Substitutions in a nanobody against a nucleoside diphosphate kinase regulator

Target, a nucleoside diphosphate kinase regulator from Bacteroidia: MEEKIKITELDYTRLSNLVGLARKEKGIELKNLEALAHEIKRAEKVNSKEISSEFITMNSIVHVENIDTQKPMKIKIVYPKEADFTKGHVSVLSPLGSALLGYKVGDTVQFEAPRGKVSIKILAIEYQPEANGEYAI

Starting nanobody binder, numbered sequentially rather than by an antibody scheme: EVQLVESGGGLVQPGRSLTLSCAASGFTISFYIMGWYRQAPGKQRELVAAIQNSSILYADSVKGRFTISRDNAKNSIYLQMNSLRPEDTALYYCARIFGVDPDWELNYWGQGTQVTVSS

Modelled complex:
Amino acid sequence: MEEKIKITELDYTRLSNLVGLARKEKGIELKNLEALAHEIKRAEKVNSKEISSEFITMNSIVHVENIDTQKPMKIKIVYPKEADFTKGHVSVLSPLGSALLGYKVGDTVQFEAPRGKVSIKILAIEYQPEANGEYAI
Amino acid sequence: EVQLVESGGGLVQPGRSLTLSCAASGFTISFYIMGWYRQAPGKQRELVAAIQNSSILYADSVKGRFTISRDNAKNSIYLQMNSLRPEDTALYYCARIFGVDPDWELNYWGQGTQVTVSS
């Protein structure tokens, strides 16, 4: 039995809309998009005021580590139009962003890359909007 | 079924200009980091320029001479190369760049287009 990720009700609504629009875009990689769609649909939906601060939500700033290279990264999970690789702002539709959403500190997540699986450990959440009273983002 | 098809390479004299094009299919470029790499004989492939949304990065060696641009309607990126020098001679690759990790081994690549700058 696979454990469900946790997402806020607001993030679910916005991500559902995003997925719906992205499905209509010819040329979006369907495997990653459908994997994200599946995960958010089955996810435990939590009120933004009640979600634990240990879970990654949209606009969270997180510290992660590539397990194989031991390379740490600081990233912010954002919607696609806000992505900015020079600032470490990673689209939720990217393999890395979609793999991290709704997981918690201490978890290890995996995603497929052209040369095989990549494993990422979640080290810390530096900023979660909900933990800082920002329930509309 | 990600495909990247480069064009526009050729032989040019130093000081001249070229425009490279990359047509993408199988994905929508506006959702990804797109860029140009180059590989000279005997050297490692290096990033030349990358674009995501409104953010652009250039290698120091080409800054001020090269301009990356994007046309979302044509699902294409371009590299305008001005003031070309012999050291710009390389096989130029279009890439879909994976996340914020600079590991080029995770990128999707085109087949490349040769640029040769010679007297």

All structures and outcomes here are computed predictions, and none has been checked by experiment.

1. Q52E changes binder Gln52 in CDR2, which lies against target Ala83 and Phe85 and hydrogen-bonds to the backbone of Asp84 and Phe85. The predicted effect on binding is neutral, and the starting sequence remains the working design. Glu52 keeps these contacts except the bond to Asp84, while binder Asp101 picks up target Lys71. Glutamate has nearly the shape of glutamine, which probably preserves the fit.

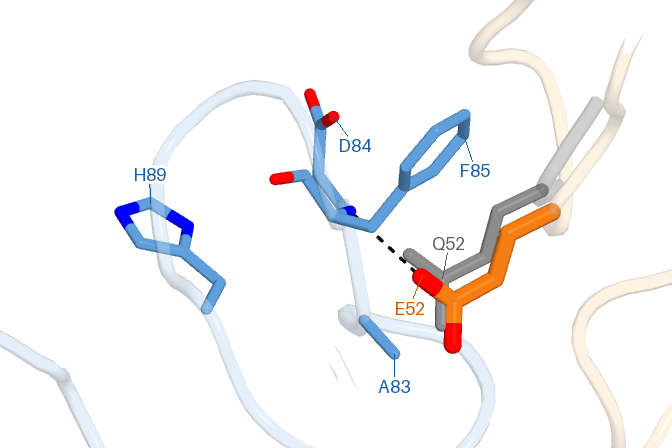
Q52E beside target Ala83, Asp84, Phe85 and His89, with the old side chain gray, the new one orange and target residues blue. Dashes in these pictures mark polar contacts in a single prediction; the text goes by what most predictions agree on, which may be fewer bonds.

2. I51M replaces binder Ile51, a CDR2 residue that only grazes target Phe85. There is reason to expect that it makes binding neither stronger nor weaker, and it is not carried forward. Met51 is just as marginal to the interface, so exchanging these hydrophobic side chains seems to matter little to the target.

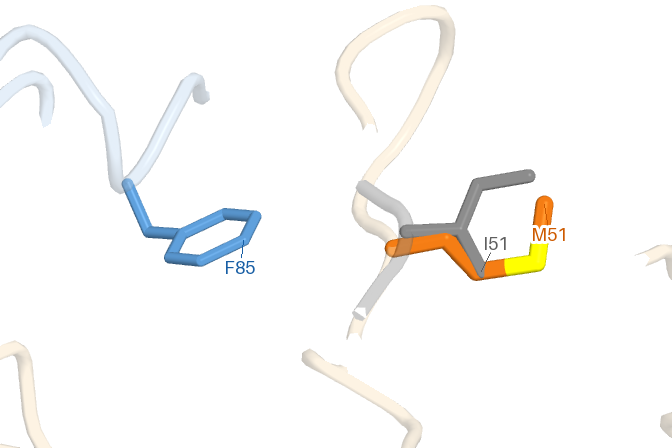
I51M with target Phe85.

3. I33M alters binder Ile33 in CDR1, which rests against the ring of target Phe85. If tested, it should come out far behind the working design, so Ile33 stays. The variant cannot be placed reliably on the target, leaving no new contacts to read. Both residues are hydrophobic, which suggests that the compact, branched shape of isoleucine matters here.

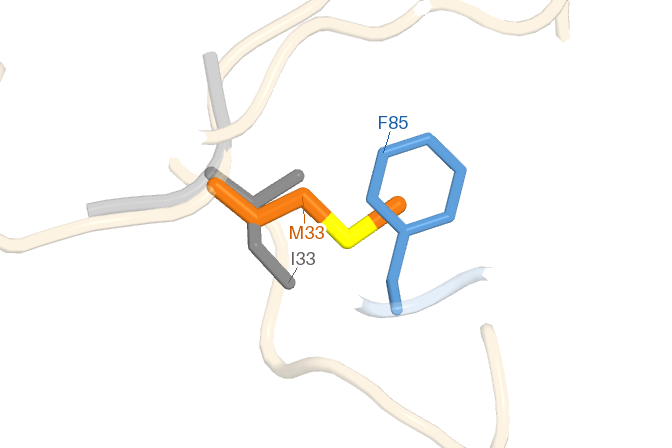
I33M with target Phe85.

4. S55G removes the side chain of binder Ser55 in CDR2, a hydrogen-bond partner of target Asp84. The variant is predicted to be affinity-enhancing and becomes the working design. Gly55 gives up the bond and only brushes target Asp84, Phe85 and Thr86, so contacts do not explain the gain. Glycine may let the CDR2 turn relax or avoid crowding the target.

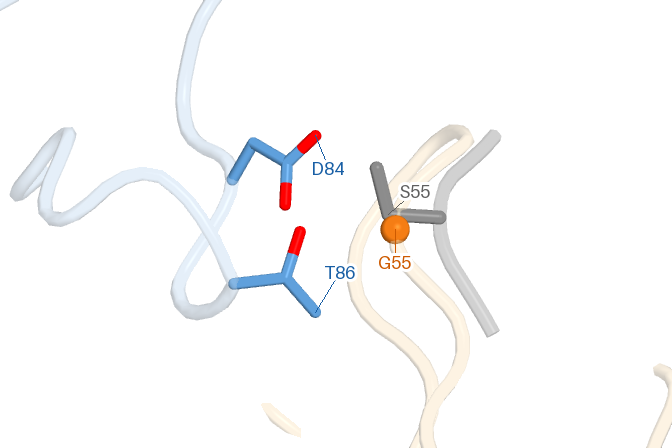
S55G near target Asp84 and Thr86.

5. N53W puts tryptophan in place of binder Asn53 in CDR2, which hydrogen-bonds to the backbone of target Pro80 and Ala83 and leans on Lys81. In the prediction, this substitution greatly weakens binding, and it is dropped. No dependable bound arrangement emerges. A large indole probably cannot fit where the small amide meets the target backbone, or reproduce its hydrogen bonds.

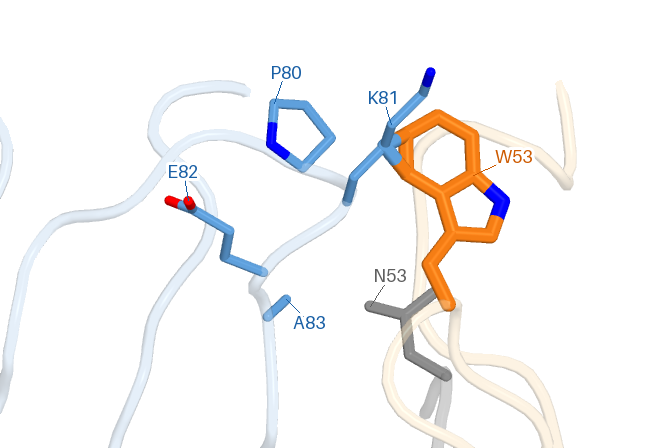
N53W with target Pro80, Lys81, Glu82 and Ala83.

6. N53F exchanges the same binder asparagine, with its contacts to target Pro80, Lys81 and Ala83, for phenylalanine. The variant is likely to bind far less avidly than the working design and is set aside. Its placement on the target is also uncertain. A phenyl ring adds bulk and has no polar group to offer the target backbone, and either feature could account for the loss.

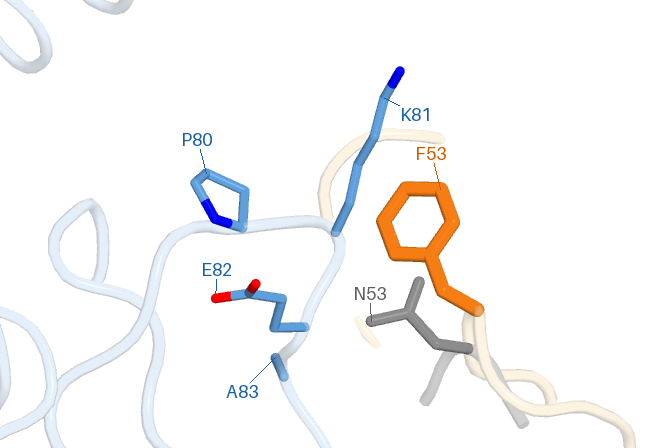
N53F beside target Pro80 through Ala83.

7. N53H gives the binder a histidine where Asn53 bonds to the backbone of target Pro80 and Ala83. The computed effect on binding is strongly detrimental, and Asn53 is retained. His53 still contacts target Lys81 and bonds to Pro80, but the bond to Ala83 is gone. Taken together, the substitutions here suggest that the site needs the small size and bonding geometry of asparagine, which even a polar ring does not supply.

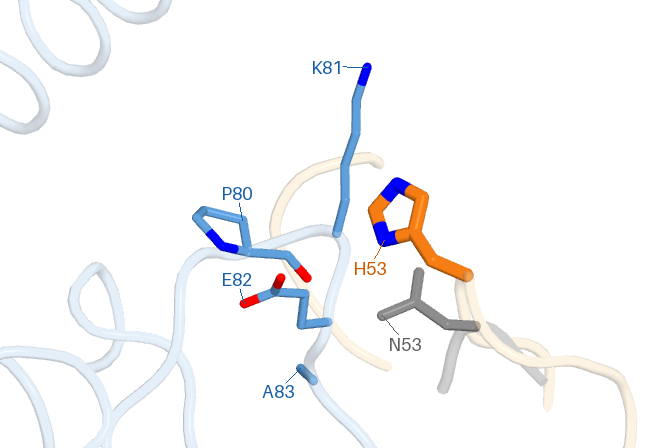
N53H with target Pro80, Lys81, Glu82 and Ala83.

8. I33F places an aromatic ring at binder position 33, where isoleucine contacts target Phe85. There is reason to expect much weaker binding, and the working design is unchanged. The modelled complex is too uncertain to show contacts. As with methionine, a longer side chain may crowd the space that target Phe85 occupies, so hydrophobic character alone appears insufficient.

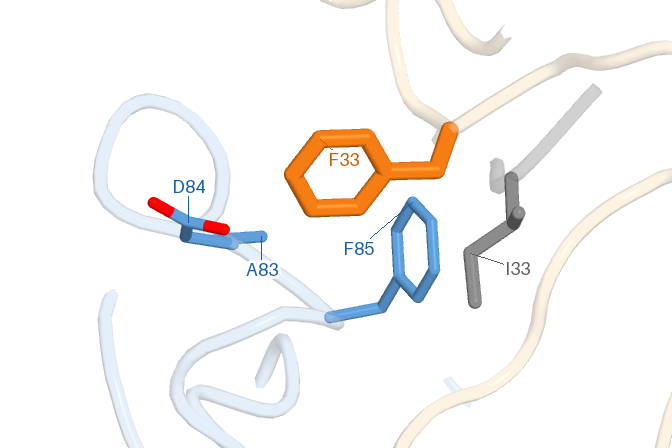
I33F near target Ala83, Asp84 and Phe85.

9. Q52Y substitutes tyrosine for binder Gln52, which touches target Ala83 and Phe85 and bonds to the backbone of Asp84 and Phe85. In a test, it should fall well behind the working design, and it is not kept. No trustworthy binding mode is found. Since glutamate is tolerated here, the likely problem is a broad, rigid ring in a space suited to a slender polar chain.

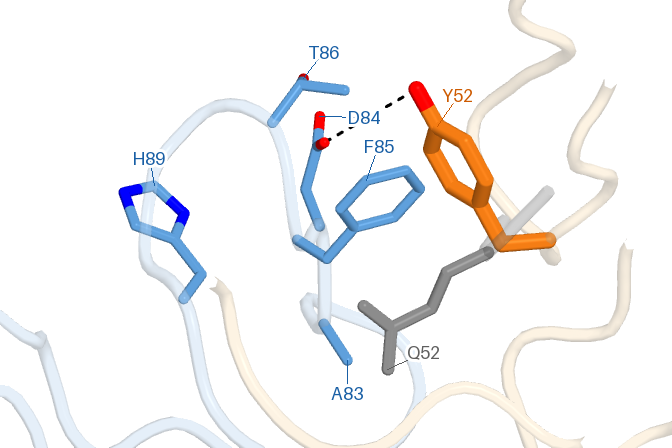
Q52Y among target Ala83, Asp84, Phe85, Thr86 and His89.

10. L57K changes binder Leu57 in CDR2, another neighbor of target Phe85. The prediction classes the variant as affinity-enhancing, and it joins S55G in the working design. Lys57 still lies against Phe85, probably through its hydrocarbon stem, which would leave its charge free to face water. In CDR3, binder Phe98 gains contact with target Ala113 and Pro114, and binder Glu105 forms a salt bridge with target Arg115. The benefit may come from a small reseating of the binder, since the lysine shows no salt bridge of its own.

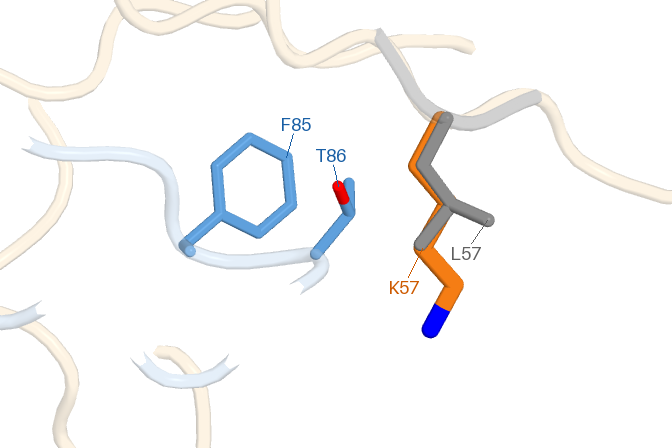
L57K beside target Phe85 and Thr86.

11. F31Y adds a hydroxyl to binder Phe31 in CDR1, whose ring sits among target Glu25, Ile28, Pro80 and Leu93. As modelled, the substitution strengthens binding, and it enters the working design. Tyr31 keeps the contacts with Ile28, Pro80 and Leu93, reaches target Ala22 and Gly27, and hydrogen-bonds to Glu25. Binder Thr28 also gains a bond to the Glu25 backbone, and binder Tyr32 meets target Ile28. Tyrosine seems to suit a hydrophobic patch with an acidic rim, covering the patch while offering the rim a donor.

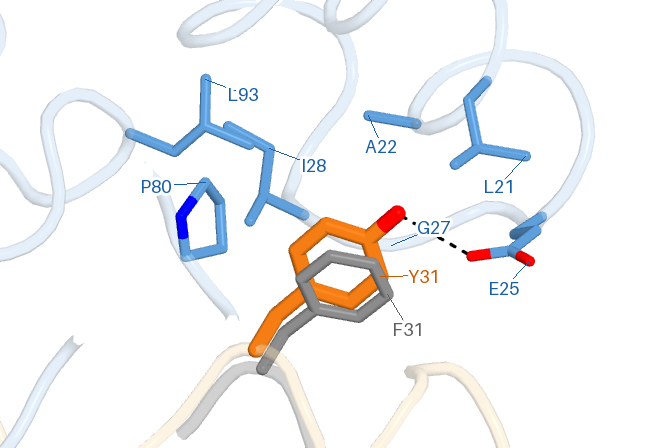
F31Y among target Ala22, Glu25, Gly27, Ile28, Pro80 and Leu93.

12. Y32E replaces binder Tyr32 in CDR1, now in contact with target Ile28, with glutamate. The variant is expected to bind much less avidly than the working design and is discarded. Glu32 holds no lasting contact with the target. Binder Thr28 and Tyr31 lose their hydrogen bonds to target Glu25, and Tyr31 loses target Ala22. New contacts from binder Phe98, Val100 and Trp104 to target Glu112, Met73 and Ile120, respectively, do not compensate. Tyr32 probably helps position CDR1, and a negative charge near target Glu29 may add repulsion.

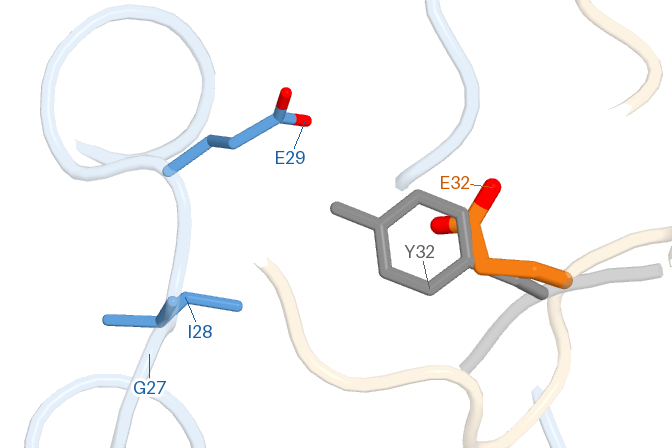
Y32E near target Gly27, Ile28 and Glu29.

13. Y32F takes the hydroxyl off binder Tyr32, the neighbor of target Ile28, and leaves the ring. The predicted effect on binding is detrimental, so Tyr32 stays. Phe32 no longer rests on Ile28 and only skims target Glu29. Binder Thr28 loses its bond to the target Glu25 backbone, and binder Tyr31 trades contact with target Ala22 and Gly27 for packing against Glu25. The penalty is smaller than with glutamate, suggesting that both ring and hydroxyl help hold the loop in place.

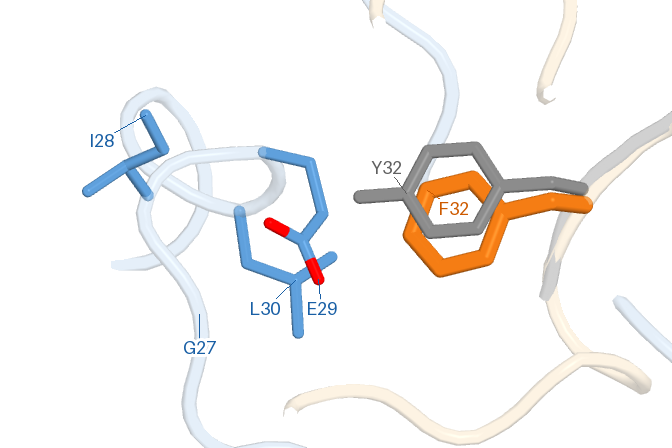
Y32F with target Gly27, Ile28, Glu29 and Leu30.

14. I97G removes the side chain of binder Ile97 in CDR3, which has no consistent contact with the target. Binding is expected to be neither stronger nor weaker, and the working design keeps Ile97. Gly97 is likewise out of contact, but neighboring binder Phe98 leaves target Phe111, Ala113 and Pro114 and meets Ser94. This part of the loop may have alternative placements of similar worth.

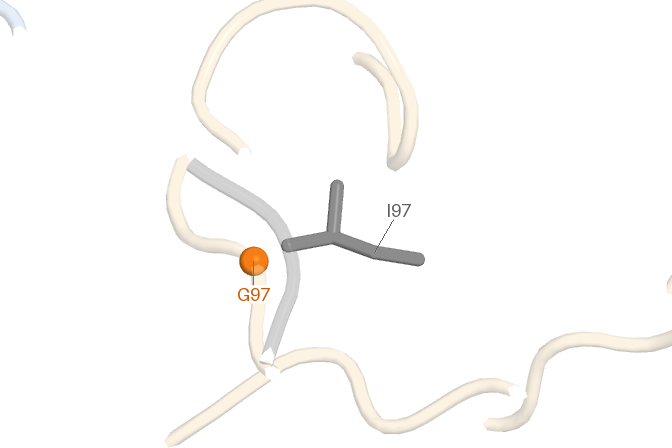
I97G, with no target residue close enough to be drawn.

15. L106P puts proline at binder Leu106 in CDR3, which makes no persistent target contact in the working design. If tested, it should come out level with that design, and it is not adopted. Pro106 also stays clear of the target, while binder Glu105 loses its contact with target Pro114. The loop apparently accommodates the stiffer backbone, and that contact seems dispensable.

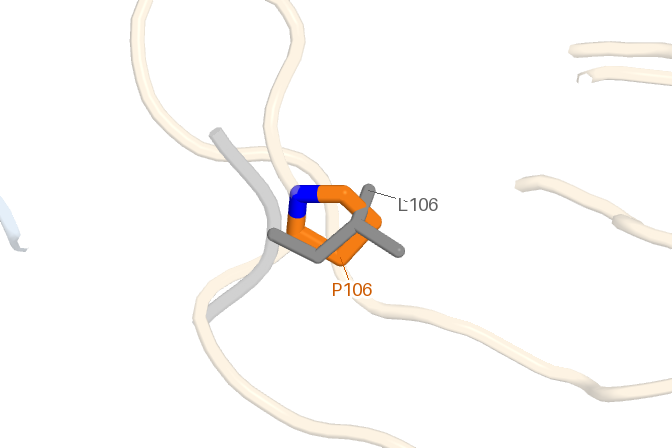
L106P, with no target residue near enough to appear.

16. Y31Q substitutes glutamine for binder Tyr31, which hydrogen-bonds to target Glu25 and contacts Ala22, Gly27, Ile28, Pro80 and Leu93. The variant is computed to be sharply affinity-lowering, and Tyr31 remains. Gln31 retains only Ile28. Binder Thr28 loses its bond to target Glu25 and binder Tyr32 loses target Ile28, and a new salt bridge from binder Asp101 to target Lys71 does not offset this. Because phenylalanine also covers the patch, the aromatic ring is probably the foundation here and the hydroxyl a refinement.

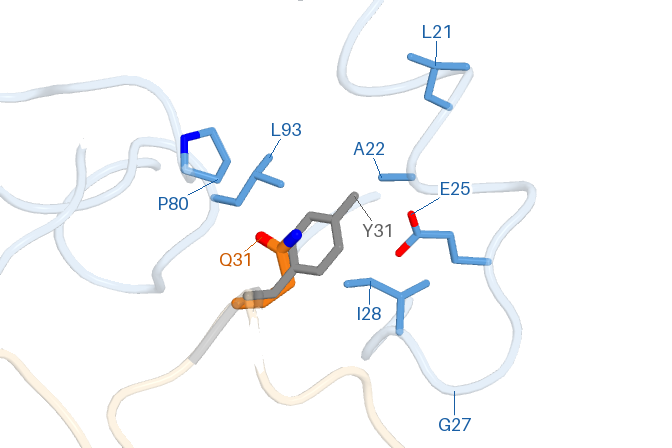
Y31Q among target Ala22, Glu25, Gly27, Ile28, Pro80 and Leu93.

17. G55H introduces a side chain at binder Gly55, which lightly touches target Asp84, Phe85 and Thr86. In the model, the substitution greatly weakens binding, and Gly55 is kept. His55 lies against Asp84 and hydrogen-bonds to it, while binder Glu105 loses target Pro114, a loss tolerated in step 15. The contacts therefore do not explain the drop. Serine and histidine both bond to Asp84 and both trail glycine, suggesting that backbone freedom or clearance is worth more than that bond.

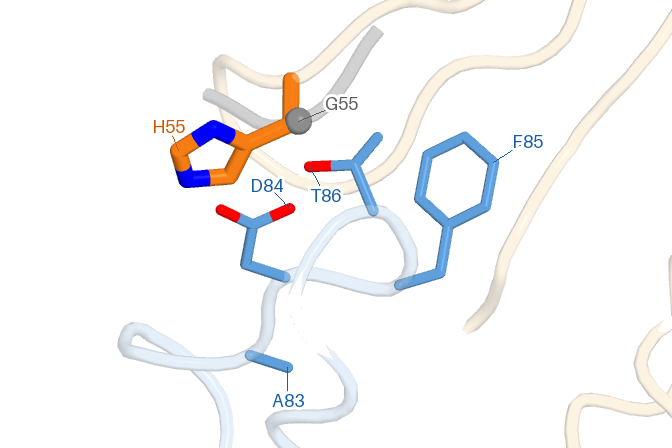
G55H beside target Ala83, Asp84, Phe85 and Thr86.

The best design overall carries F31Y, S55G and L57K: EVQLVESGGGLVQPGRSLTLSCAASGFTISYYIMGWYRQAPGKQRELVAAIQNSGIKYADSVKGRFTISRDNAKNSIYLQMNSLRPEDTALYYCARIFGVDPDWELNYWGQGTQVTVSS

It is predicted to bind far better than the starting nanobody, and its interface is modelled with confidence.

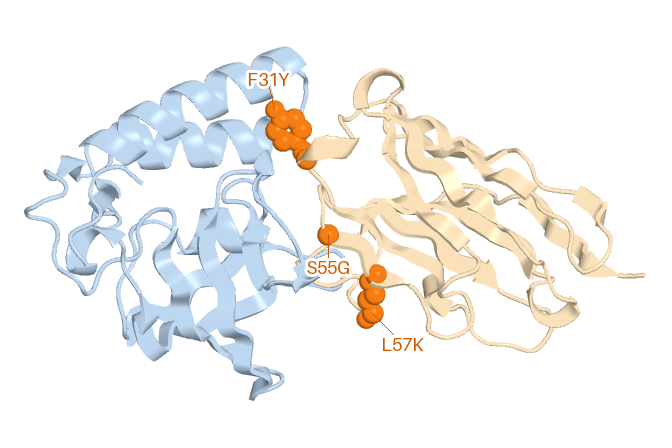
The final complex, with the target pale blue, the binder pale orange and the side chains that differ from the start as orange spheres.

The predictions favor a binder that surrounds target Phe85 closely and hydrogen-bonds to the backbone leading up to it. Binder Ile33, Ala50, Gln52, Lys57 and Pro102 contact Phe85, while Gln52 and Asn53 supply the backbone bonds. Among the residues tried, the preferred choices are branched isoleucine at 33, slender glutamine or glutamate at 52, asparagine at 53, glycine at 55 and lysine over leucine at 57.

In CDR1, they favor tyrosine at both 31 and 32. Binder Tyr31 covers target Ile28, Pro80 and Leu93 while bonding to Glu25, and binder Tyr32 appears to support that arrangement. In CDR3, binder Arg96 and Glu105 pair with the opposite charges of target Glu29 and Arg115, and binder Phe98, Val100 and Trp104 cover hydrophobic surface, although no substitution probes these positions directly. Binder positions 51, 97 and 106 tolerate the changes tried without predicted gain.

The changes to avoid, on these predictions, are longer or larger side chains at binder position 33, rings at 52, 53 or 55, loss of the ring at 31, and loss of the ring or hydroxyl at 32. An added hydrogen bond or salt bridge appears useful only when the fit around it is preserved.